Scientist: The target is the Halobacterial output domain-containing protein from Halopiger, possibly just one domain of it: MSYTHIESENDDIIDHTFDSKTPPSIGVIHVICALENINPMDFPDEVGFRLHDHIDPKALDSIVAHDTAGPIEVHFDIEDYHVSVTESNRIRVVPPGSG

The starting antibody Fv is: VH: EVQLVESGGGLVQPGGSLRLSCAASGYYSSNNFSHWVRQAPGKGLEWVARVNTYNGRGSYNQKFKGRFTLSVDNSKNTAYLQMNSLRAEDTAVYYCARTILAWWGQGTLVTVSS VL: DIQMTQSPSSLSASVGDRVTITCRSSQSVLRLGDLYLLHWYQQKPGKAPKLLIYTSSQLQSGVPSRFSGSGSGTDFTLTISSLQPEDFATYFCSQSNFDTDTFGQGTKVEIK

All structures and binding effects here are computed, not measured.

Numbering sequentially along each chain, what does VL Q58H do? This CDR-L2 glutamine hydrogen-bonds to the backbone of target D15.

Colleague: Predicted binding is improved, making this the running best. Histidine keeps that bond and also packs against and hydrogen-bonds to target H16. Its polar ring probably helps by doing both jobs.

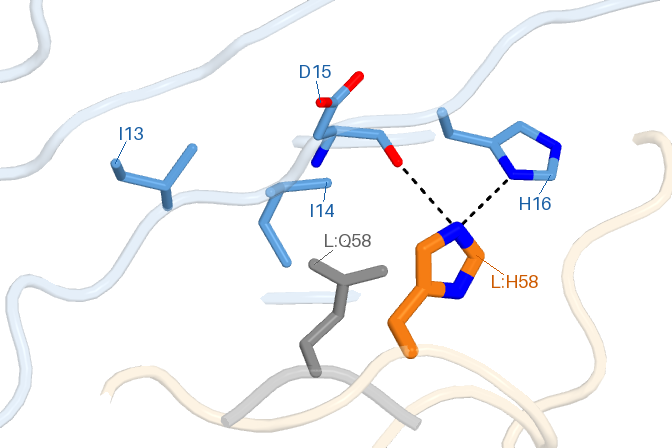
VL Q58H is shown beside target I13 to H16, with the old side chain gray, the new one orange and the target blue. These views use one predicted model apiece and draw its polar contacts as dashes; the text goes by what most predictions agree on, which may be fewer bonds.

Scientist: What about VH R50S, VH R57Y and VL L32Y together? In CDR-H2, R50 grazes target N37 and R57 forms a salt bridge with target E46. In CDR-L1, L32 rests against target H30, C33, A34 and P40.

Colleague: Computed binding goes down sharply, and no reliable pose emerges. Lost charge or crowding by tyrosine could be responsible, but the edits can't be separated.

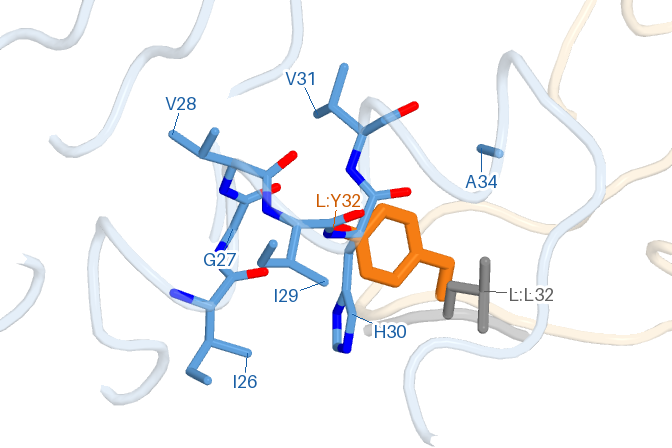
VL L32Y is overlaid on the earlier pose near target H30, V31 and A34.

Scientist: And VH Y54W? That CDR-H2 tyrosine lies against target V47 and G48.

Colleague: Predicted binding is essentially unchanged, so tyrosine stays. Tryptophan covers the same two residues, and its larger ring apparently finds nothing more to grip.

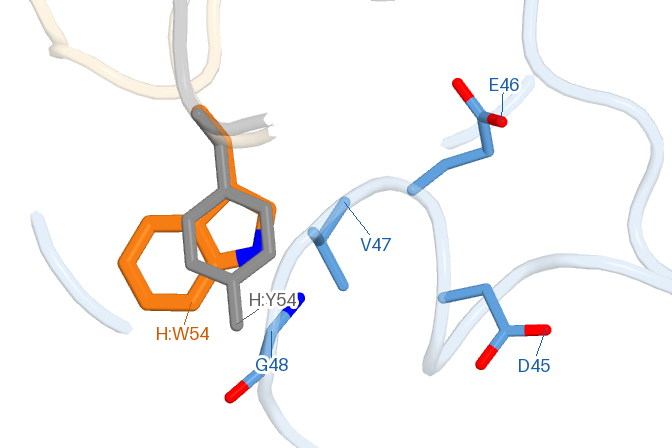
VH Y54W is shown beside target D45 to G48.

Scientist: Suppose we pair VH I100T with VL F98L. I100, in CDR-H3, touches target L35, while F98, in CDR-L3, covers target I38, N39 and P40.

Colleague: The variant is expected to be a much weaker binder, with no dependable pose. Both edits shrink nonpolar surface, which may matter against these largely hydrophobic residues.

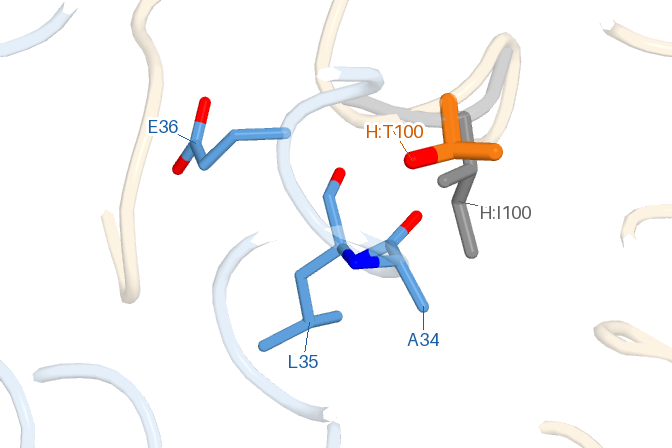
VH I100T is overlaid on the earlier pose near target A34, L35 and E36.

Scientist: How does VL L32I fare, replacing the leucine against target H30, C33, A34 and P40?

Colleague: Computed binding holds about level, and leucine stays. Isoleucine loses target A34, which VL L35 picks up. A backbone bond to target H30 goes and one to target N37 appears, so the changes may cancel.

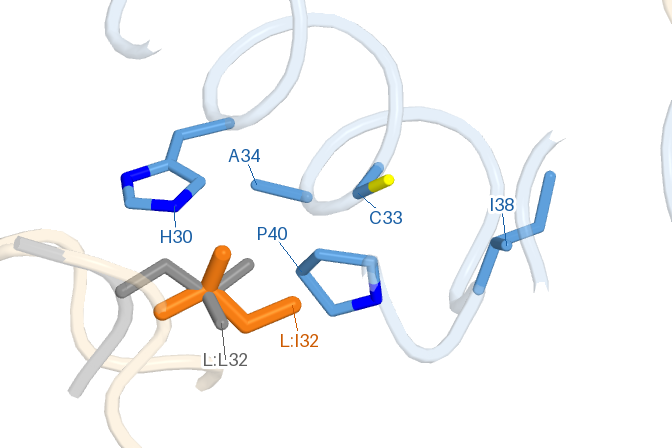
VL L32I is shown among target H30, C33, A34 and P40.

Scientist: Take VH Y28T, VL D34G and VL N97Y. Y28, in CDR-H1, contacts target D80 and P96. D34, in CDR-L1, hydrogen-bonds to target H16 but sits near the like charge of target D19. N97, in CDR-L3, brushes target N37.

Colleague: Predicted affinity decreases. The pose shifts, all three new residues make only glancing contact, and VL L32 leaves target C33 and A34. Any relief of charge repulsion seems outweighed by lost contacts.

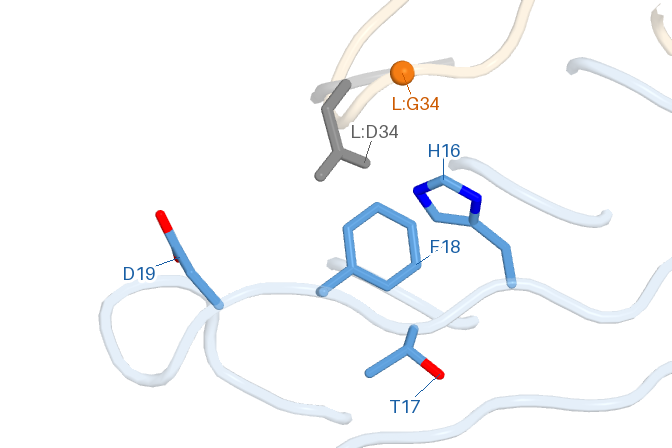
VL D34G is shown beside target H16 to D19.

Scientist: What if the tyrosine over target V47 and G48 changes through VH Y54F?

Colleague: Predicted affinity barely moves, so the running best stands. Phenylalanine keeps both contacts and adds target E46. With three aromatics performing alike, the ring probably matters more than the hydroxyl.

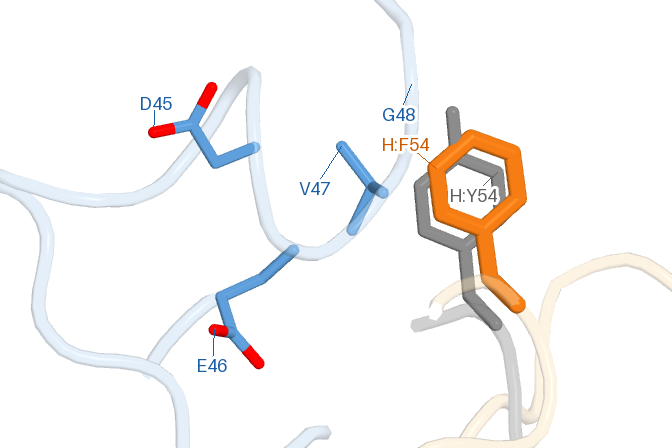
VH Y54F is shown beside target D45 to G48.

Scientist: Consider VH F33Y with VL L32I and VL N97Y. F33, in CDR-H1, leans on target E36. L32 still covers target H30, C33, A34 and P40, and N97 skims target N37.

Colleague: By the model, this is less likely to bind. Y33 hydrogen-bonds to target E46, but Y97 finds no stable contact, the pose moves, and VL F98 loses target P40. L32I was neutral alone and N97Y appears in two weaker variants, making it a suspect, though an unproven one.

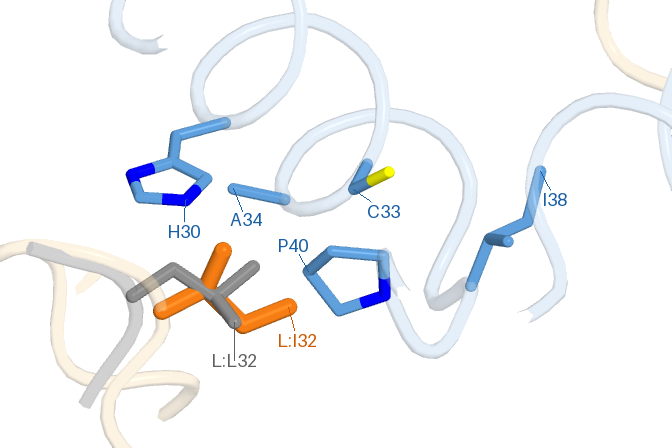
VL L32I is shown with target H30, C33, A34 and P40.

Scientist: And VH F33Y with VH T99L and VL G33L? F33 contacts target E36, T99 in CDR-H3 touches target L35, and the backbone of G33 in CDR-L1 bonds to target H30.

Colleague: Predicted affinity increases, and all three join the running best. Y33 bonds to target E46, while VL L33 packs against target F18 and H30, plausibly filling space glycine left empty. L99 has no steady target contact, and VL H58 loses its bond to target D15. No single edit can take the credit.

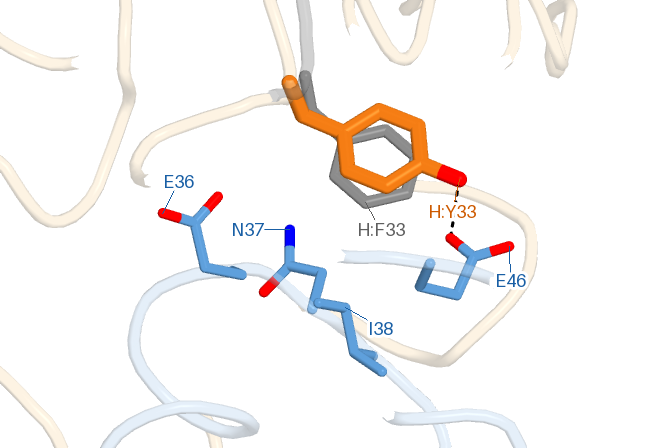
VH F33Y is shown near target E36, I38 and E46.

Scientist: What does VH R50Y do? The arginine now hydrogen-bonds to the backbone of target N37.

Colleague: Predicted binding is greatly reduced, leaving no trustworthy pose. A rigid, neutral ring probably can't replace a long, positive hydrogen-bond donor on this acidic target.

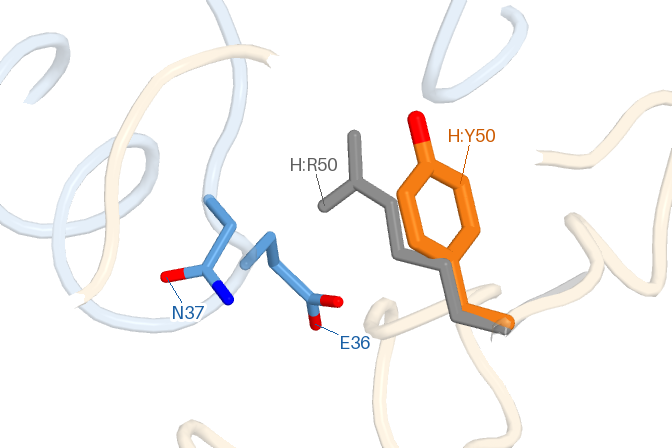
VH R50Y is overlaid on the earlier pose near target E36 and N37.

Scientist: How about VH I100P with VL L37Y? I100 meets target L35, and L37, in CDR-L1, meets target A34.

Colleague: Computed binding goes down. Both contacts survive and VH R57 gains a salt bridge to target D42, but VL L32 loses target C33 and A34. The bulkier tyrosine may displace it, or proline may reshape CDR-H3.

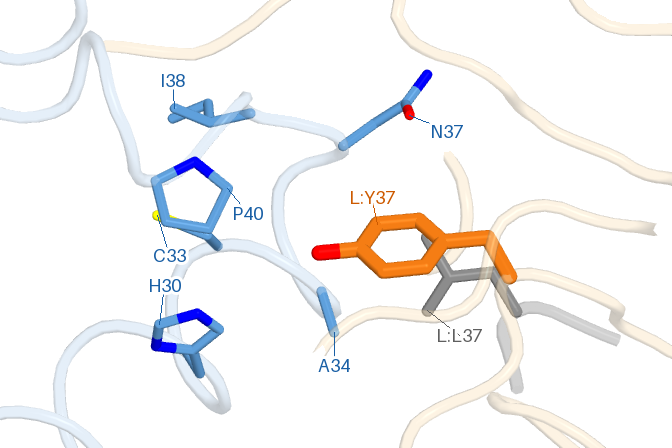
VL L37Y is shown near target C33, A34 and N37.

Scientist: Does VL D101R matter? That CDR-L3 aspartate only just reaches target N37.

Colleague: Predicted binding is about the same, so aspartate stays. Arginine and VL S96 both bond to target N37, and VH W103 meets target P96. The contacts don't explain why nothing is gained.

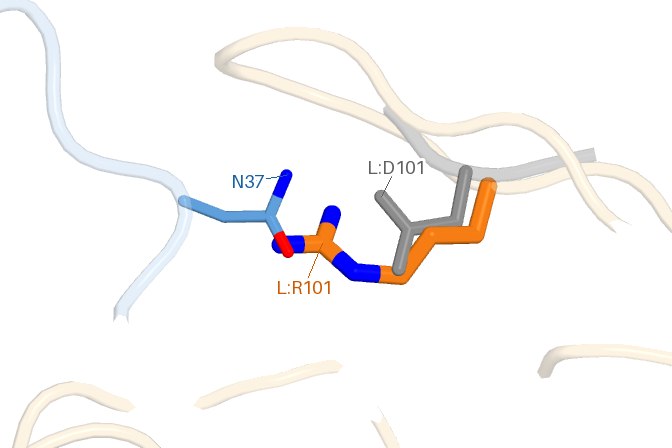
VL D101R is shown beside target N37.

Scientist: What happens with VH Y54G, VH I100W and VL L37F? The old residues contact target V47 and G48, target L35, and target A34, respectively.

Colleague: The model finds this far less likely to bind and cannot place it confidently. Glycine removes a packing ring, while two added aromatics may crowd the target's helix.

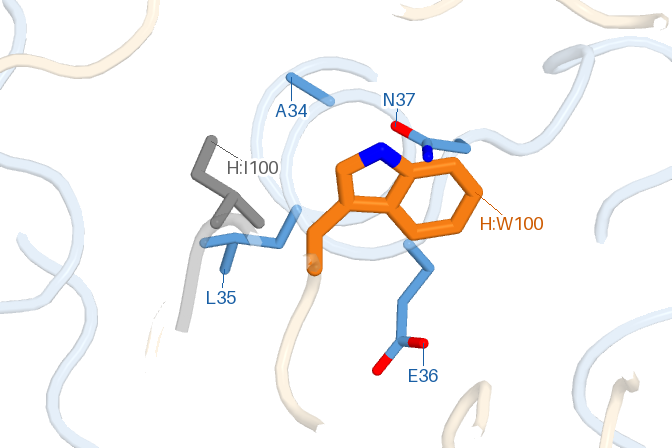
VH I100W is overlaid on the earlier pose near target A34 to N37.

Scientist: Take VH Y33F, VH N52R and VL S96D. Y33 bonds to target E46, and N52, in CDR-H2, bonds to both its side chain and backbone. S96, in CDR-L3, grazes target N37.

Colleague: Predicted affinity decreases steeply, with no convincing pose. Earlier designs docked with F33, so suspicion falls more on the other edits or the combination. Arginine complements glutamate's charge but may be too long to reproduce asparagine's bonds.

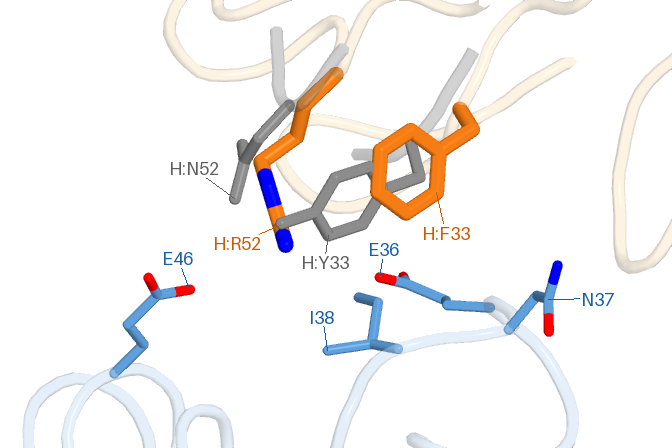
VH Y33F and N52R are shown near target E36, N37, I38 and E46.

Scientist: And VH R50M, at the arginine bonded to the backbone of target N37?

Colleague: It is expected to be a far weaker binder, without a credible pose. Methionine is long and flexible, so shape alone seems insufficient. Like tyrosine and serine, it lacks the charged tip that probably matters here.

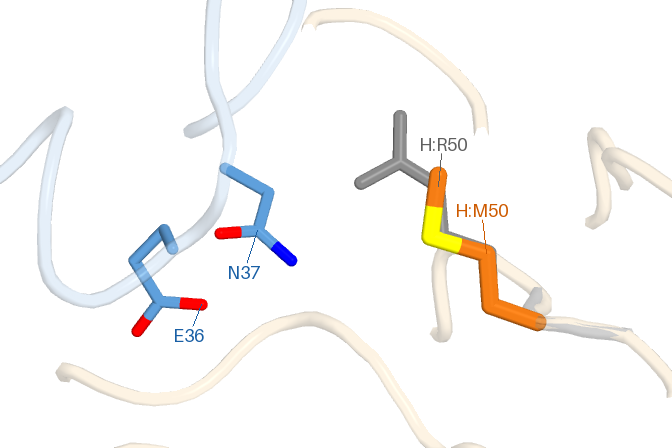
VH R50M is overlaid on the earlier pose near target E36 and N37.

Scientist: What about VL L33N, Y54R and F98V? L33 contacts target F18 and H30. Framework Y54 packs against target I13 and I14 and bonds to the backbone of target I13 and D15. F98 covers target I38 to P40.

Colleague: Predicted binding is reduced, and the pose shifts. N33 gains bonds to target H16 and D19 but loses target H30. R54 drops the bond to target D15, and V98 misses target P40. VL L32 also leaves target C33 and A34, so new polar contacts seem not to repay lost packing.

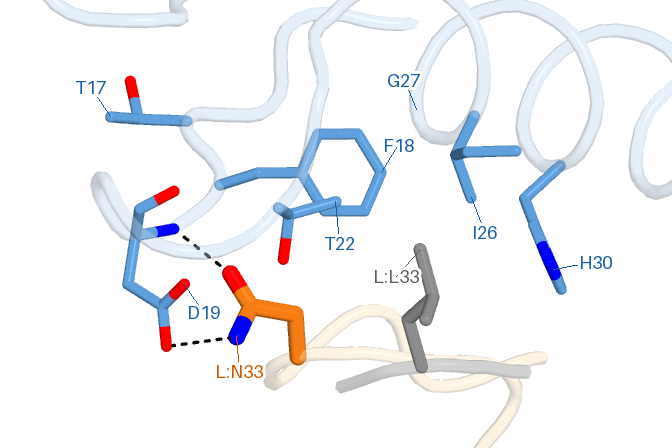
VL L33N is shown near target F18, D19 and H30.

Scientist: How do VH N32R and VL Y54L fare together? N32, in CDR-H1, makes backbone-mediated bonds with target E36 and E46. Y54 still lies along target I13 to D15.

Colleague: Computed binding goes up, and both edits are kept. R32 retains the bond to target E36, packs against target V47, bonds to its backbone, and forms a salt bridge with target E79. L54 touches only target I13, but VL H58 takes over target I14 and VL Q60 bonds to the backbone of target I13. Arginine's reach and charge plausibly help, though neither edit is isolated.

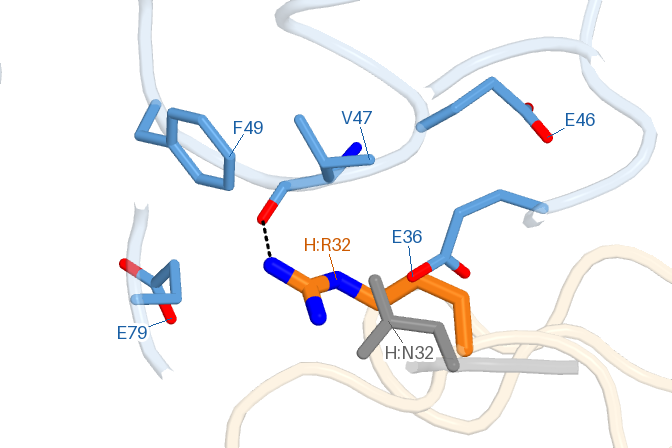
VH N32R is shown near target E36, E46, V47 and E79.

Scientist: Which design comes out best overall?

Colleague: That one, carrying VH N32R, F33Y and T99L with VL G33L, Y54L and Q58H. It is expected to be a much stronger binder than the start, with a confidently modelled interface: VH: EVQLVESGGGLVQPGGSLRLSCAASGYYSSNRYSHWVRQAPGKGLEWVARVNTYNGRGSYNQKFKGRFTLSVDNSKNTAYLQMNSLRAEDTAVYYCARLILAWWGQGTLVTVSS VL: DIQMTQSPSSLSASVGDRVTITCRSSQSVLRLLDLYLLHWYQQKPGKAPKLLILTSSHLQSGVPSRFSGSGSGTDFTLTISSLQPEDFATYFCSQSNFDTDTFGQGTKVEIK

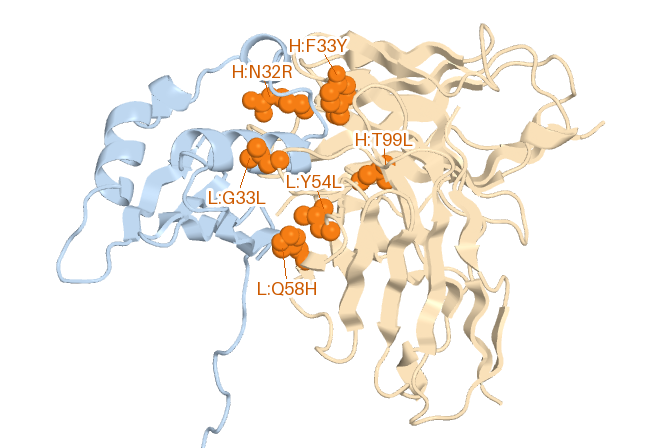
The final complex shows the target pale blue, the binder pale orange and the changed side chains as orange spheres.

Scientist: So what does this target want from a binder?

Colleague: The predictions favor hydrogen-bond donors and positive charge facing its acidic side: VH R32 at target E79, and VH Y33, N52, N55 and R57 around target E46. The clearest requirement is VH R50, bonded to the backbone of target N37. They also favor an aromatic at VH 54 and histidine at VL 58, against target H16.

The nonpolar surface around target F18, C33, A34, L35 and P40 appears to suit aliphatic side chains at VH 100 and VL 32, 33, 35 and 37, plus phenylalanine at VL 98. Avoid replacing VH R50, and be wary of shrinking those hydrophobic contacts or adding bulky rings at VH 100, VL 32, VL 37 or VL 97, though that caution rests on combined edits.